# Changing a nanobody's interface with a BclA C-terminal domain protein

The target is a BclA C-terminal domain-containing protein from Bacillota, and the binder is a 119-residue nanobody.

Target sequence: MDVPDNVFASFHNAEYSLQQNSLIPLVQSVPDTTGNITLSDPEHIGLEPGYYLISYKVSGLFSTPNYMQVTPSYNGTAHLETGVYFATNADGSSACGSSHFIIRAPASTILTLNYSGSAVARDAEVDMTILRLRRPL

Starting nanobody: QVQLQESGGGLVQSGGSLRLSCAASRNILDLNVMGWYRQAPGNQRELVASIFNDGRTYYVDSVKGRFTISRDIAENTVYLQMNSLNPEDTAVYYCKGARFGEYGILEYWGKGTQVTVSS

Computed backbone of the complex, before any changes:
């Protein structure tokens, strides 16, 4: 019996301005070759059914005080519990947050990251790694 | 504050169709996602289908191919077209909306509409 191929991908973005209430665009770093993790456009990651470890970091620079909230959506809803939230209270500040979690995708789903904050995040950097776990649904 | 009002529930024979409506008190594009949930007696409320403000949709496997979520932005209304109904679809169906606030996610629920599928 052959061992199934590992299923993984990574994505990034850098030097990007995150607009208020917008989806974070991504570029493929290491593509998945099995068809289970896809990037149909820069903002939407397709996941086939399975368990996935999802790990991401988001950082940005702010000219003025800001609330930074990054909220993932998957399985048809938004998930604050897997997001990042904090505030800065000085001009010219920076913020960085990360989240690491496992999801169960019982059906094909789209993963997105939404930025919501009180100001535009300048020079944003995003890195994301996704690994499909072998546990059957 | 957003108010959601469901309508269109009722009694239908197995194999039949119903269309549920959810009227919102404000522009539905201000809600990042809207969806339909259902709860059968003794069970937890479960997602059935959802539609995001950018138009993308999601369906749980048990309804894929039979149910269609859609919207009329001008009427601030989201619909659930339910075809090929079977008794396992019997439940109270709830409309939910969610939007990102400055802090957290603000969720809004309708009061529910009963759907009963007879064998």
């Amino acid at each position: 019996m052959d061992v199934p191929d590992n299923v993984f991908a990574s994505f990034h973005n850098a030097e990007y301005s995150l607009q208020q209430n917008s989806l974070i665009p991504l570029v493929q770093s290491v593509p998945d070759t099995t068809g289970n993790i896809t990037l149909s456009d820069p903002e939407h990651i397709g996941l086939e059914p399975g368990y996935y470890l999802i790990s991401y970091k988001v950082s940005g620079l702010f000219s003025t005080p800001n609330y930074m909230q990054v909220t993932p959506s998957y399985n048809g809803t938004a998930h604050l519990e897997t997001g990042v939230y904090f505030a800065t209270n000085a001009d010219g500040s920076s913020a960085c947050g990360s989240s690491h979690f496992i999801i169960r995708a019982p059906a094909s789903t789209i993963l997105t990251l939404n930025y919501s904050g009180s100001a535009v995040a300048r020079d944003a950097e995003v890195d994301m790694t996704i690994l499909r776990l072998r546990r059957p649904l | 504050q957003v108010q959601l009002q469901e309508s269109g529930g009722g009694l239908v024979q197995s194999g039949g169709s119903l269309r549920l409506s959810c009227a919102a008190s404000r522009n539905i594009l201000d809600l990042n996602v809207m969806g339909w949930y259902r709860q059968a007696p003794g069970n937890q409320r479960e997602l059935v289908a959802s539609i995001f403000n950018d138009g993308r949709t999601y369906y749980v496997d048990s309804v894929k191919g039979r149910f269609t979520i859609s919207r009329d932005i001008a009427e601030n209304t989201v619909y659930l077209q339910m075809n090929s109904l079977n008794p396992e679809d019997t439940a109270v169906y709830y409309c939910k909306g969610a939007r990102f606030g400055e802090y957290g996610i603000l969720e809004y629920w309708g009061k529910g509409t009963q759907v009963t599928v007879s064998s």

All structures and effects on binding described here come from computation, not experiment. Residues are numbered sequentially along each chain, not by an antibody scheme.

The nanobody starts out using mainly its CDR2 and CDR3 loops. CDR2 gathers around target Gly76, helped by framework Leu47, and reaches target His44 and Ile110. CDR3 lies across target strand residues Gln69, Thr71, Tyr85 and Asn114 and loop residues Ala78 and Leu80.

## Aspartate 54 to serine, tyrosine 103 to glycine

Binder Asp54 hydrogen-bonds to target His44, and binder Tyr103 rests against target Tyr85. With both changes, the binder is expected to bind less avidly than the starting design, which remains the running best.

Ser54 keeps the His44 bond. New hydrogen bonds link the CDR3 backbone to target Tyr67 and Gln69, and binder Arg56 to target Ser40. These may not repay the lost aromatic packing, though either change could be responsible.

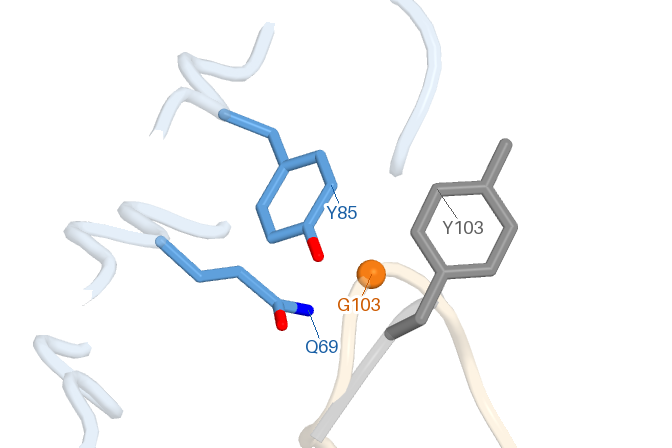
Tyrosine 103 to glycine near target Gln69 and Tyr85, with the old side chain gray, the new residue orange and target residues blue. Throughout, dashed lines are the polar contacts of just the one model drawn; only those that persist from model to model count as bonds in the text.

## Valine 33 to alanine

Val33, in CDR1, only grazes target Gly76. The alanine variant is predicted to bind far less strongly.

No reliable placement on the target emerges. So light a contact does not explain this; valine may instead support the neighboring binding loops.

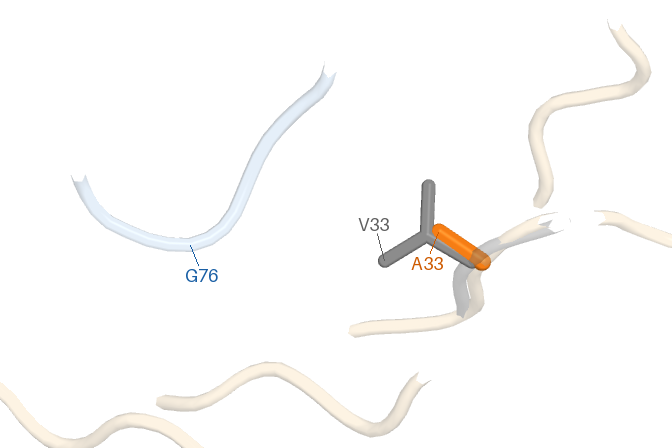
Valine 33 to alanine, overlaid on the earlier pose beside target Gly76.

## Phenylalanine 52 to methionine

Phe52, in CDR2, lies against target Ser73 and Gly76. Methionine here is likely a large setback for predicted binding.

The model cannot settle on a complex. Glycine leaves its backbone exposed, and a flat ring may cover it better than a flexible chain.

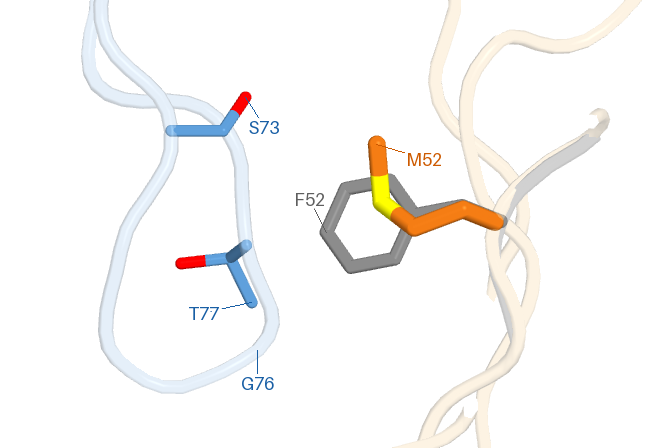
Phenylalanine 52 to methionine, overlaid on the earlier pose near target Ser73, Gly76 and Thr77.

## Tyrosine 58 to histidine

Tyr58, also in CDR2, covers target Asn75, Gly76 and Thr109. Predicted affinity for the histidine variant drops sharply.

Its placement is uncertain. The smaller, more polar ring may be unable to span the same patch.

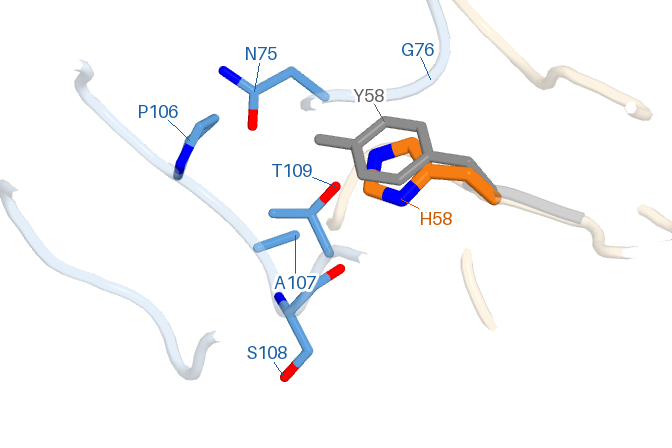
Tyrosine 58 to histidine, overlaid on the earlier pose near target Asn75, Gly76 and Thr109.

## Glycine 101 and tyrosine 103 to threonine

In CDR3, Gly101 brushes target Gln69 and Ser116, while Tyr103 meets target Tyr85. Relative to the running best, the threonines seem to strongly disfavor the modelled complex.

No dependable arrangement appears. Threonine branches close to the backbone and could distort the loop at either position.

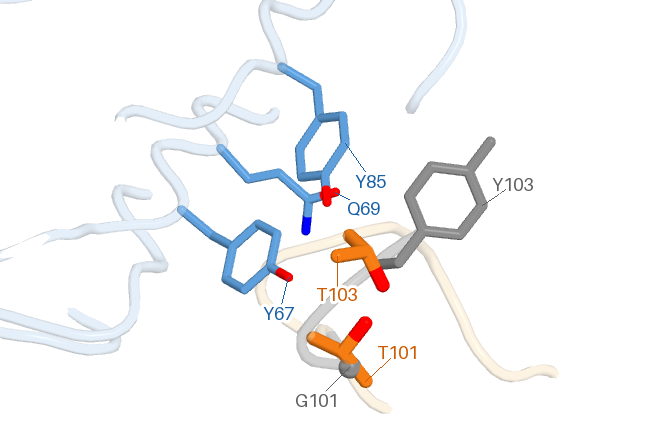
Glycine 101 and tyrosine 103 to threonine, overlaid on the earlier pose near target Tyr67, Gln69 and Tyr85.

## Phenylalanine 52 to leucine, tyrosine 58 to valine

Both original rings touch target Gly76 and its surroundings. The binder with leucine and valine is expected to bind far less avidly than the running best.

It has no convincing docked position. Both replacements are hydrophobic, suggesting that this patch also needs size or flatness.

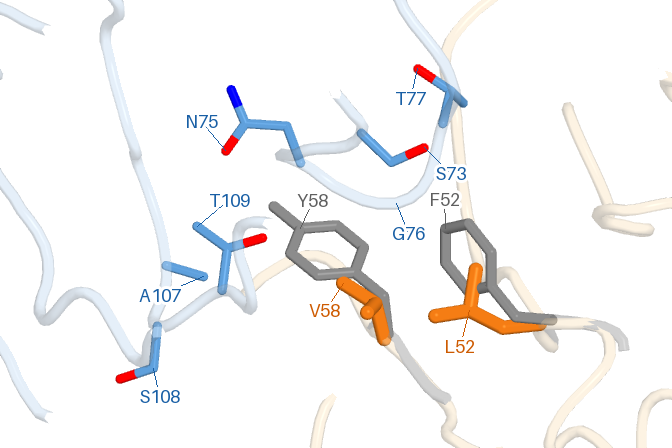
Phenylalanine 52 to leucine and tyrosine 58 to valine, overlaid on the earlier pose near target Ser73, Gly76 and Thr109.

## Tyrosine 58 to lysine

This candidate replaces the ring over target Asn75, Gly76 and Thr109 with a charged chain. The lysine variant is predicted to bind much less strongly.

The complex is again unresolved. Like histidine and valine, lysine lacks tyrosine's broad face, a plausible shared cause.

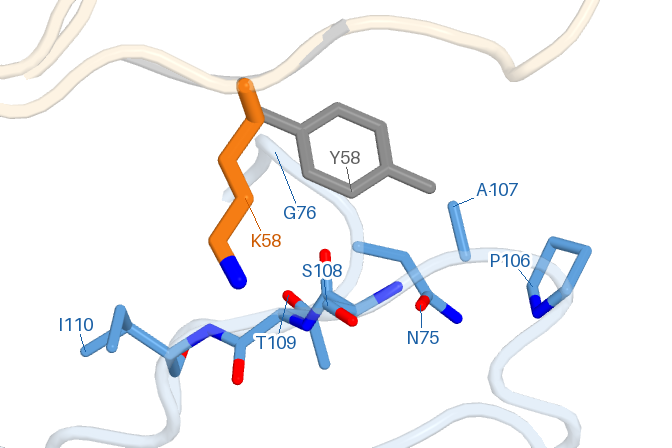
Tyrosine 58 to lysine, overlaid on the earlier pose near target Asn75, Gly76 and Thr109.

## Arginine 56 to tyrosine

Arg56, in CDR2, leans on target His44 and Ile110. Tyrosine is likely an improvement in predicted binding, and this candidate becomes the running best.

Tyr56 keeps both contacts and adds a hydrogen bond to target Asp41. A rigid ring with a polar tip may suit this partly hydrophobic surface better than flexible arginine.

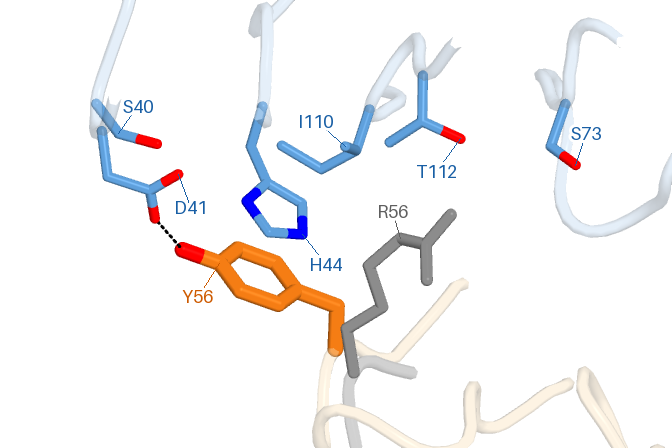
Arginine 56 to tyrosine among target Asp41, His44 and Ile110.

## Valine 33 to serine, glutamate 102 to aspartate

Binder Val33 skims target Gly76. Glu102, in CDR3, rests on target Tyr67 and hydrogen-bonds to it through the binder backbone. Predicted affinity for this variant stays about the same, and neither change is kept.

Ser33 makes no lasting contact, and Asp102 retains only the packing. Binder Phe52 loses target Ser73, and binder Tyr58 loses target Ala107. The contacts do not explain why serine is tolerated here when alanine is not.

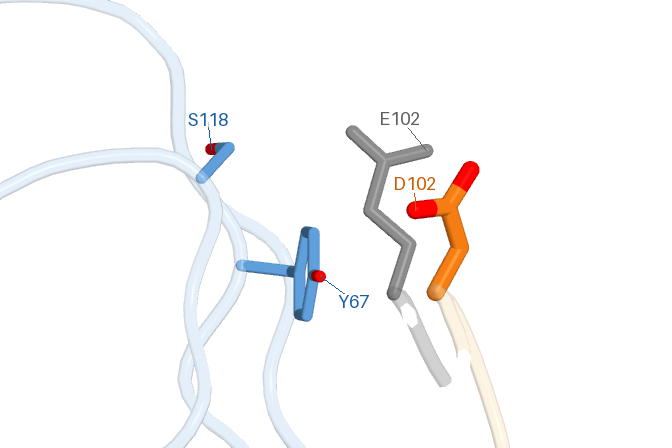
Glutamate 102 to aspartate beside target Tyr67 and Ser118.

## Serine 50 to asparagine, tyrosine 56 to serine

Ser50, in CDR2, hydrogen-bonds to the backbone of target Gly76, while binder Tyr56 engages target Asp41, His44 and Ile110. Relative to the running best, these changes seem to strongly disfavor the computed complex.

The nanobody docks differently, with Asn50 bonding to the backbone of target Ser40 and Ser56 to target Gln28. Crowding at 50 or losing the ring at 56 could undo the original fit.

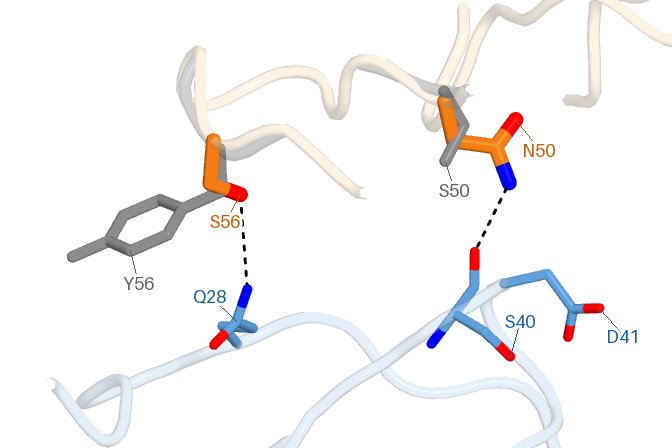
Serine 50 to asparagine and tyrosine 56 to serine near target Gln28, Ser40 and Asp41, with the old binder overlaid on the new pose.

## Tyrosine 103 to glutamine, glycine 104 to histidine

Binder Tyr103 touches target Tyr85, and the backbone of binder Gly104 hydrogen-bonds to target Gln69. The binder with both changes is expected to bind more avidly than the running best, and replaces it.

Gln103 still meets Tyr85, while His104 only grazes target Leu80. Gln69 now bonds to the binder backbone at 101 and 103, and binder Glu102 gains packing and a hydrogen bond with Tyr85. The benefit may come from a resettled loop, with neither change separately creditable.

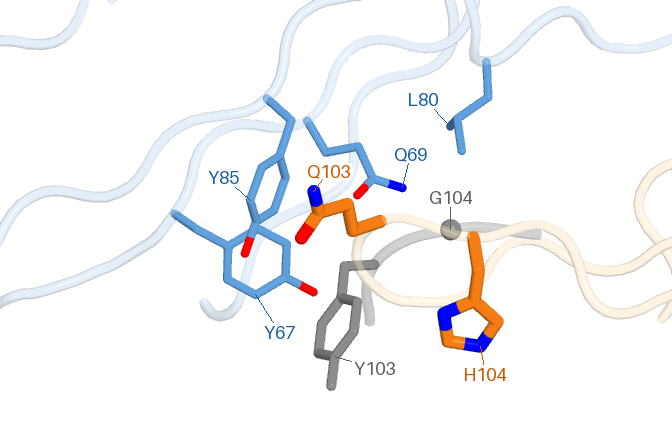
Tyrosine 103 to glutamine and glycine 104 to histidine near target Gln69, Leu80 and Tyr85.

## Tyrosine 56 to histidine, glutamine 103 to tyrosine

Binder Tyr56 contacts target Asp41, His44 and Ile110, and binder Gln103 contacts target Gln69 and Tyr85. This variant is predicted to bind more strongly and becomes the running best.

His56 keeps the packing but loses the Asp41 bond, while Tyr103 preserves glutamine's contacts. The contacts alone do not explain the gain, though a ring may fit Tyr85 more closely.

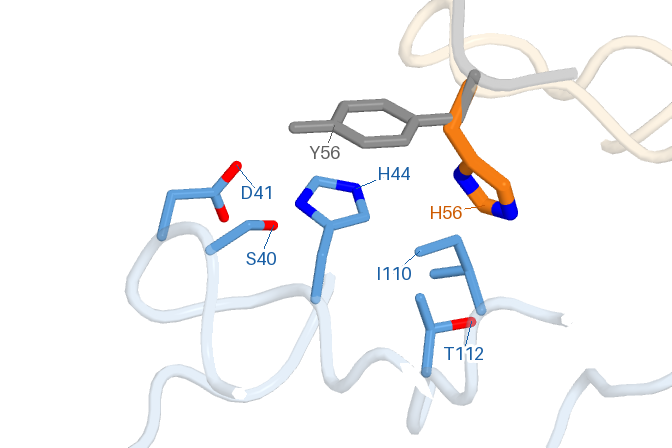
Tyrosine 56 to histidine beside target Asp41, His44 and Ile110.

## Serine 50 to arginine, aspartate 54 to leucine

Binder Ser50 and Asp54 hydrogen-bond to target Gly76 and His44, respectively. Changing both is likely a major setback for predicted binding.

No trustworthy complex results. Arginine may be too bulky for serine's place, and leucine's side chain cannot hydrogen-bond.

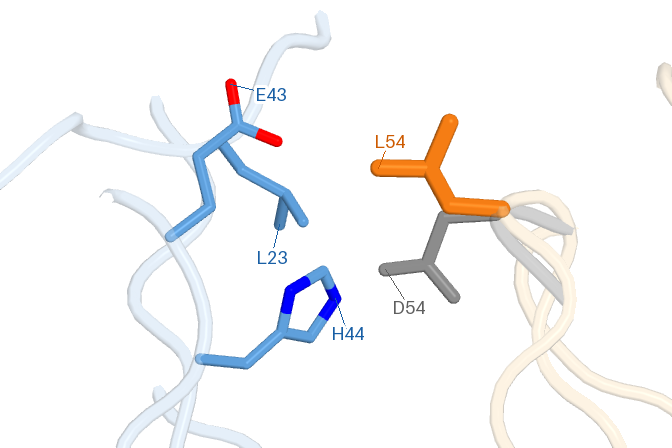
Aspartate 54 to leucine, overlaid on the earlier pose near target Leu23, Glu43 and His44.

## Glycine 101 to asparagine

The backbone of binder Gly101 now bonds to target Gln69. Predicted affinity for the asparagine variant falls steeply.

Its position on the target is unclear. In line with the earlier threonine pair, the loop may need glycine's small size or unusual backbone angles.

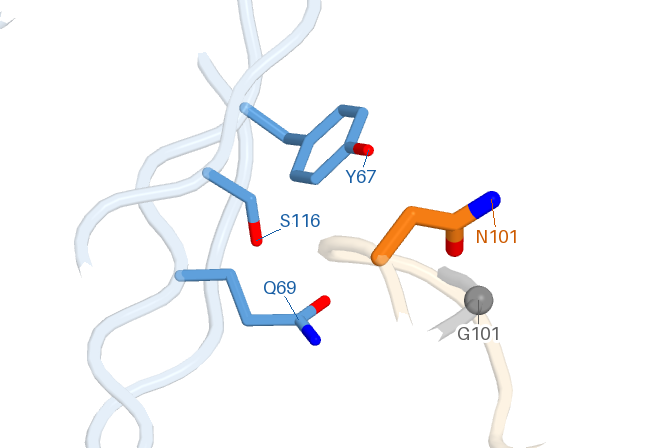
Glycine 101 to asparagine, overlaid on the earlier pose near target Tyr67, Gln69 and Ser116.

## Histidine 56 to threonine, phenylalanine 100 to tyrosine

Binder His56 lies against target His44 and Ile110, and Phe100, in CDR3, against target Thr71, Ala78 and Asn114. Relative to the running best, the pair seems to strongly disfavor modelled complex formation.

Thr56 keeps Ile110 but trades packing on His44 for a hydrogen bond. Tyr100 retains its neighbors and adds a bond to target Ser73. Lost ring packing or the cost of burying a hydroxyl could outweigh those bonds.

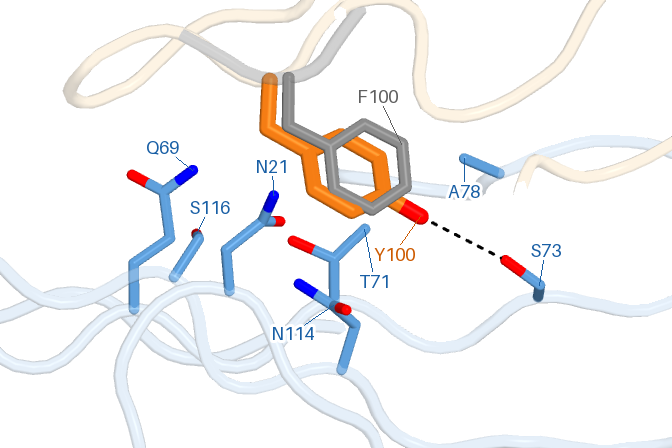
Phenylalanine 100 to tyrosine among target Thr71, Ser73, Ala78 and Asn114.

## Histidine 56 to arginine, tyrosine 58 to histidine

Binder His56 meets target His44 and Ile110, while binder Tyr58 spans target Asn75, Gly76, Ala107 and Thr109. This candidate is expected to bind far less avidly than the running best.

It cannot be placed reliably. Histidine at 58 is the likelier cause, since it fares similarly alone, whereas the starting design docks with Arg56.

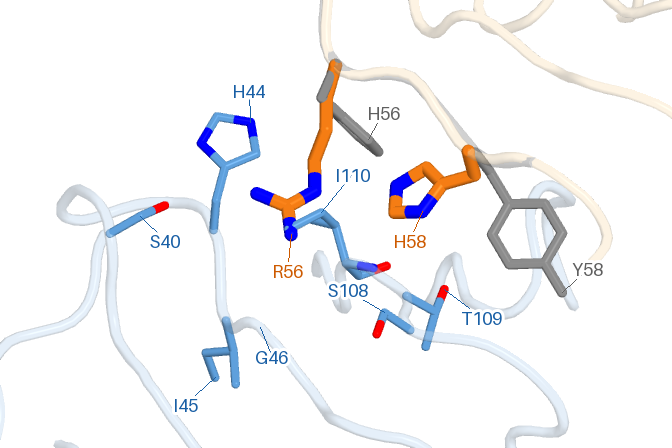
Histidine 56 to arginine and tyrosine 58 to histidine, overlaid on the earlier pose near target His44, Thr109 and Ile110.

## What this target wants from a binder

The best design overall comes from tyrosine 56 to histidine with glutamine 103 to tyrosine. Its net changes from the start are arginine 56 to histidine and glycine 104 to histidine. Its predicted binding is far better, and its interface is modelled with confidence.

Final nanobody: QVQLQESGGGLVQSGGSLRLSCAASRNILDLNVMGWYRQAPGNQRELVASIFNDGHTYYVDSVKGRFTISRDIAENTVYLQMNSLNPEDTAVYYCKGARFGEYHILEYWGKGTQVTVSS

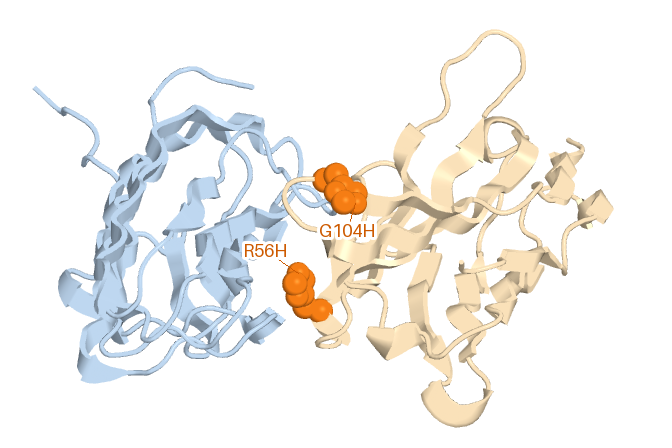
The final complex, with the target pale blue, the binder pale orange and side chains that differ from the start as orange spheres.

In CDR2, the predictions favor broad rings, Phe52 and Tyr58, around target Gly76, and histidine or tyrosine at 56 against target His44 and Ile110. They also favor keeping the small hydrogen-bonding residues Ser50 and Asp54, although these are only changed in pairs.

In CDR3, they favor hydrophobic Phe100 and Ile105 near target Ala78, glycine at 101, backbone bonds to target Gln69, and Glu102 and Tyr103 against target Tyr85. Binder His104 accompanies this arrangement while making little contact itself.

The predictions argue against replacing the rings at 52 and 58, adding a side chain at 101, using alanine at 33 and, less certainly, enlarging 50 or shrinking 56. They also caution against trading packing for extra hydrogen bonds.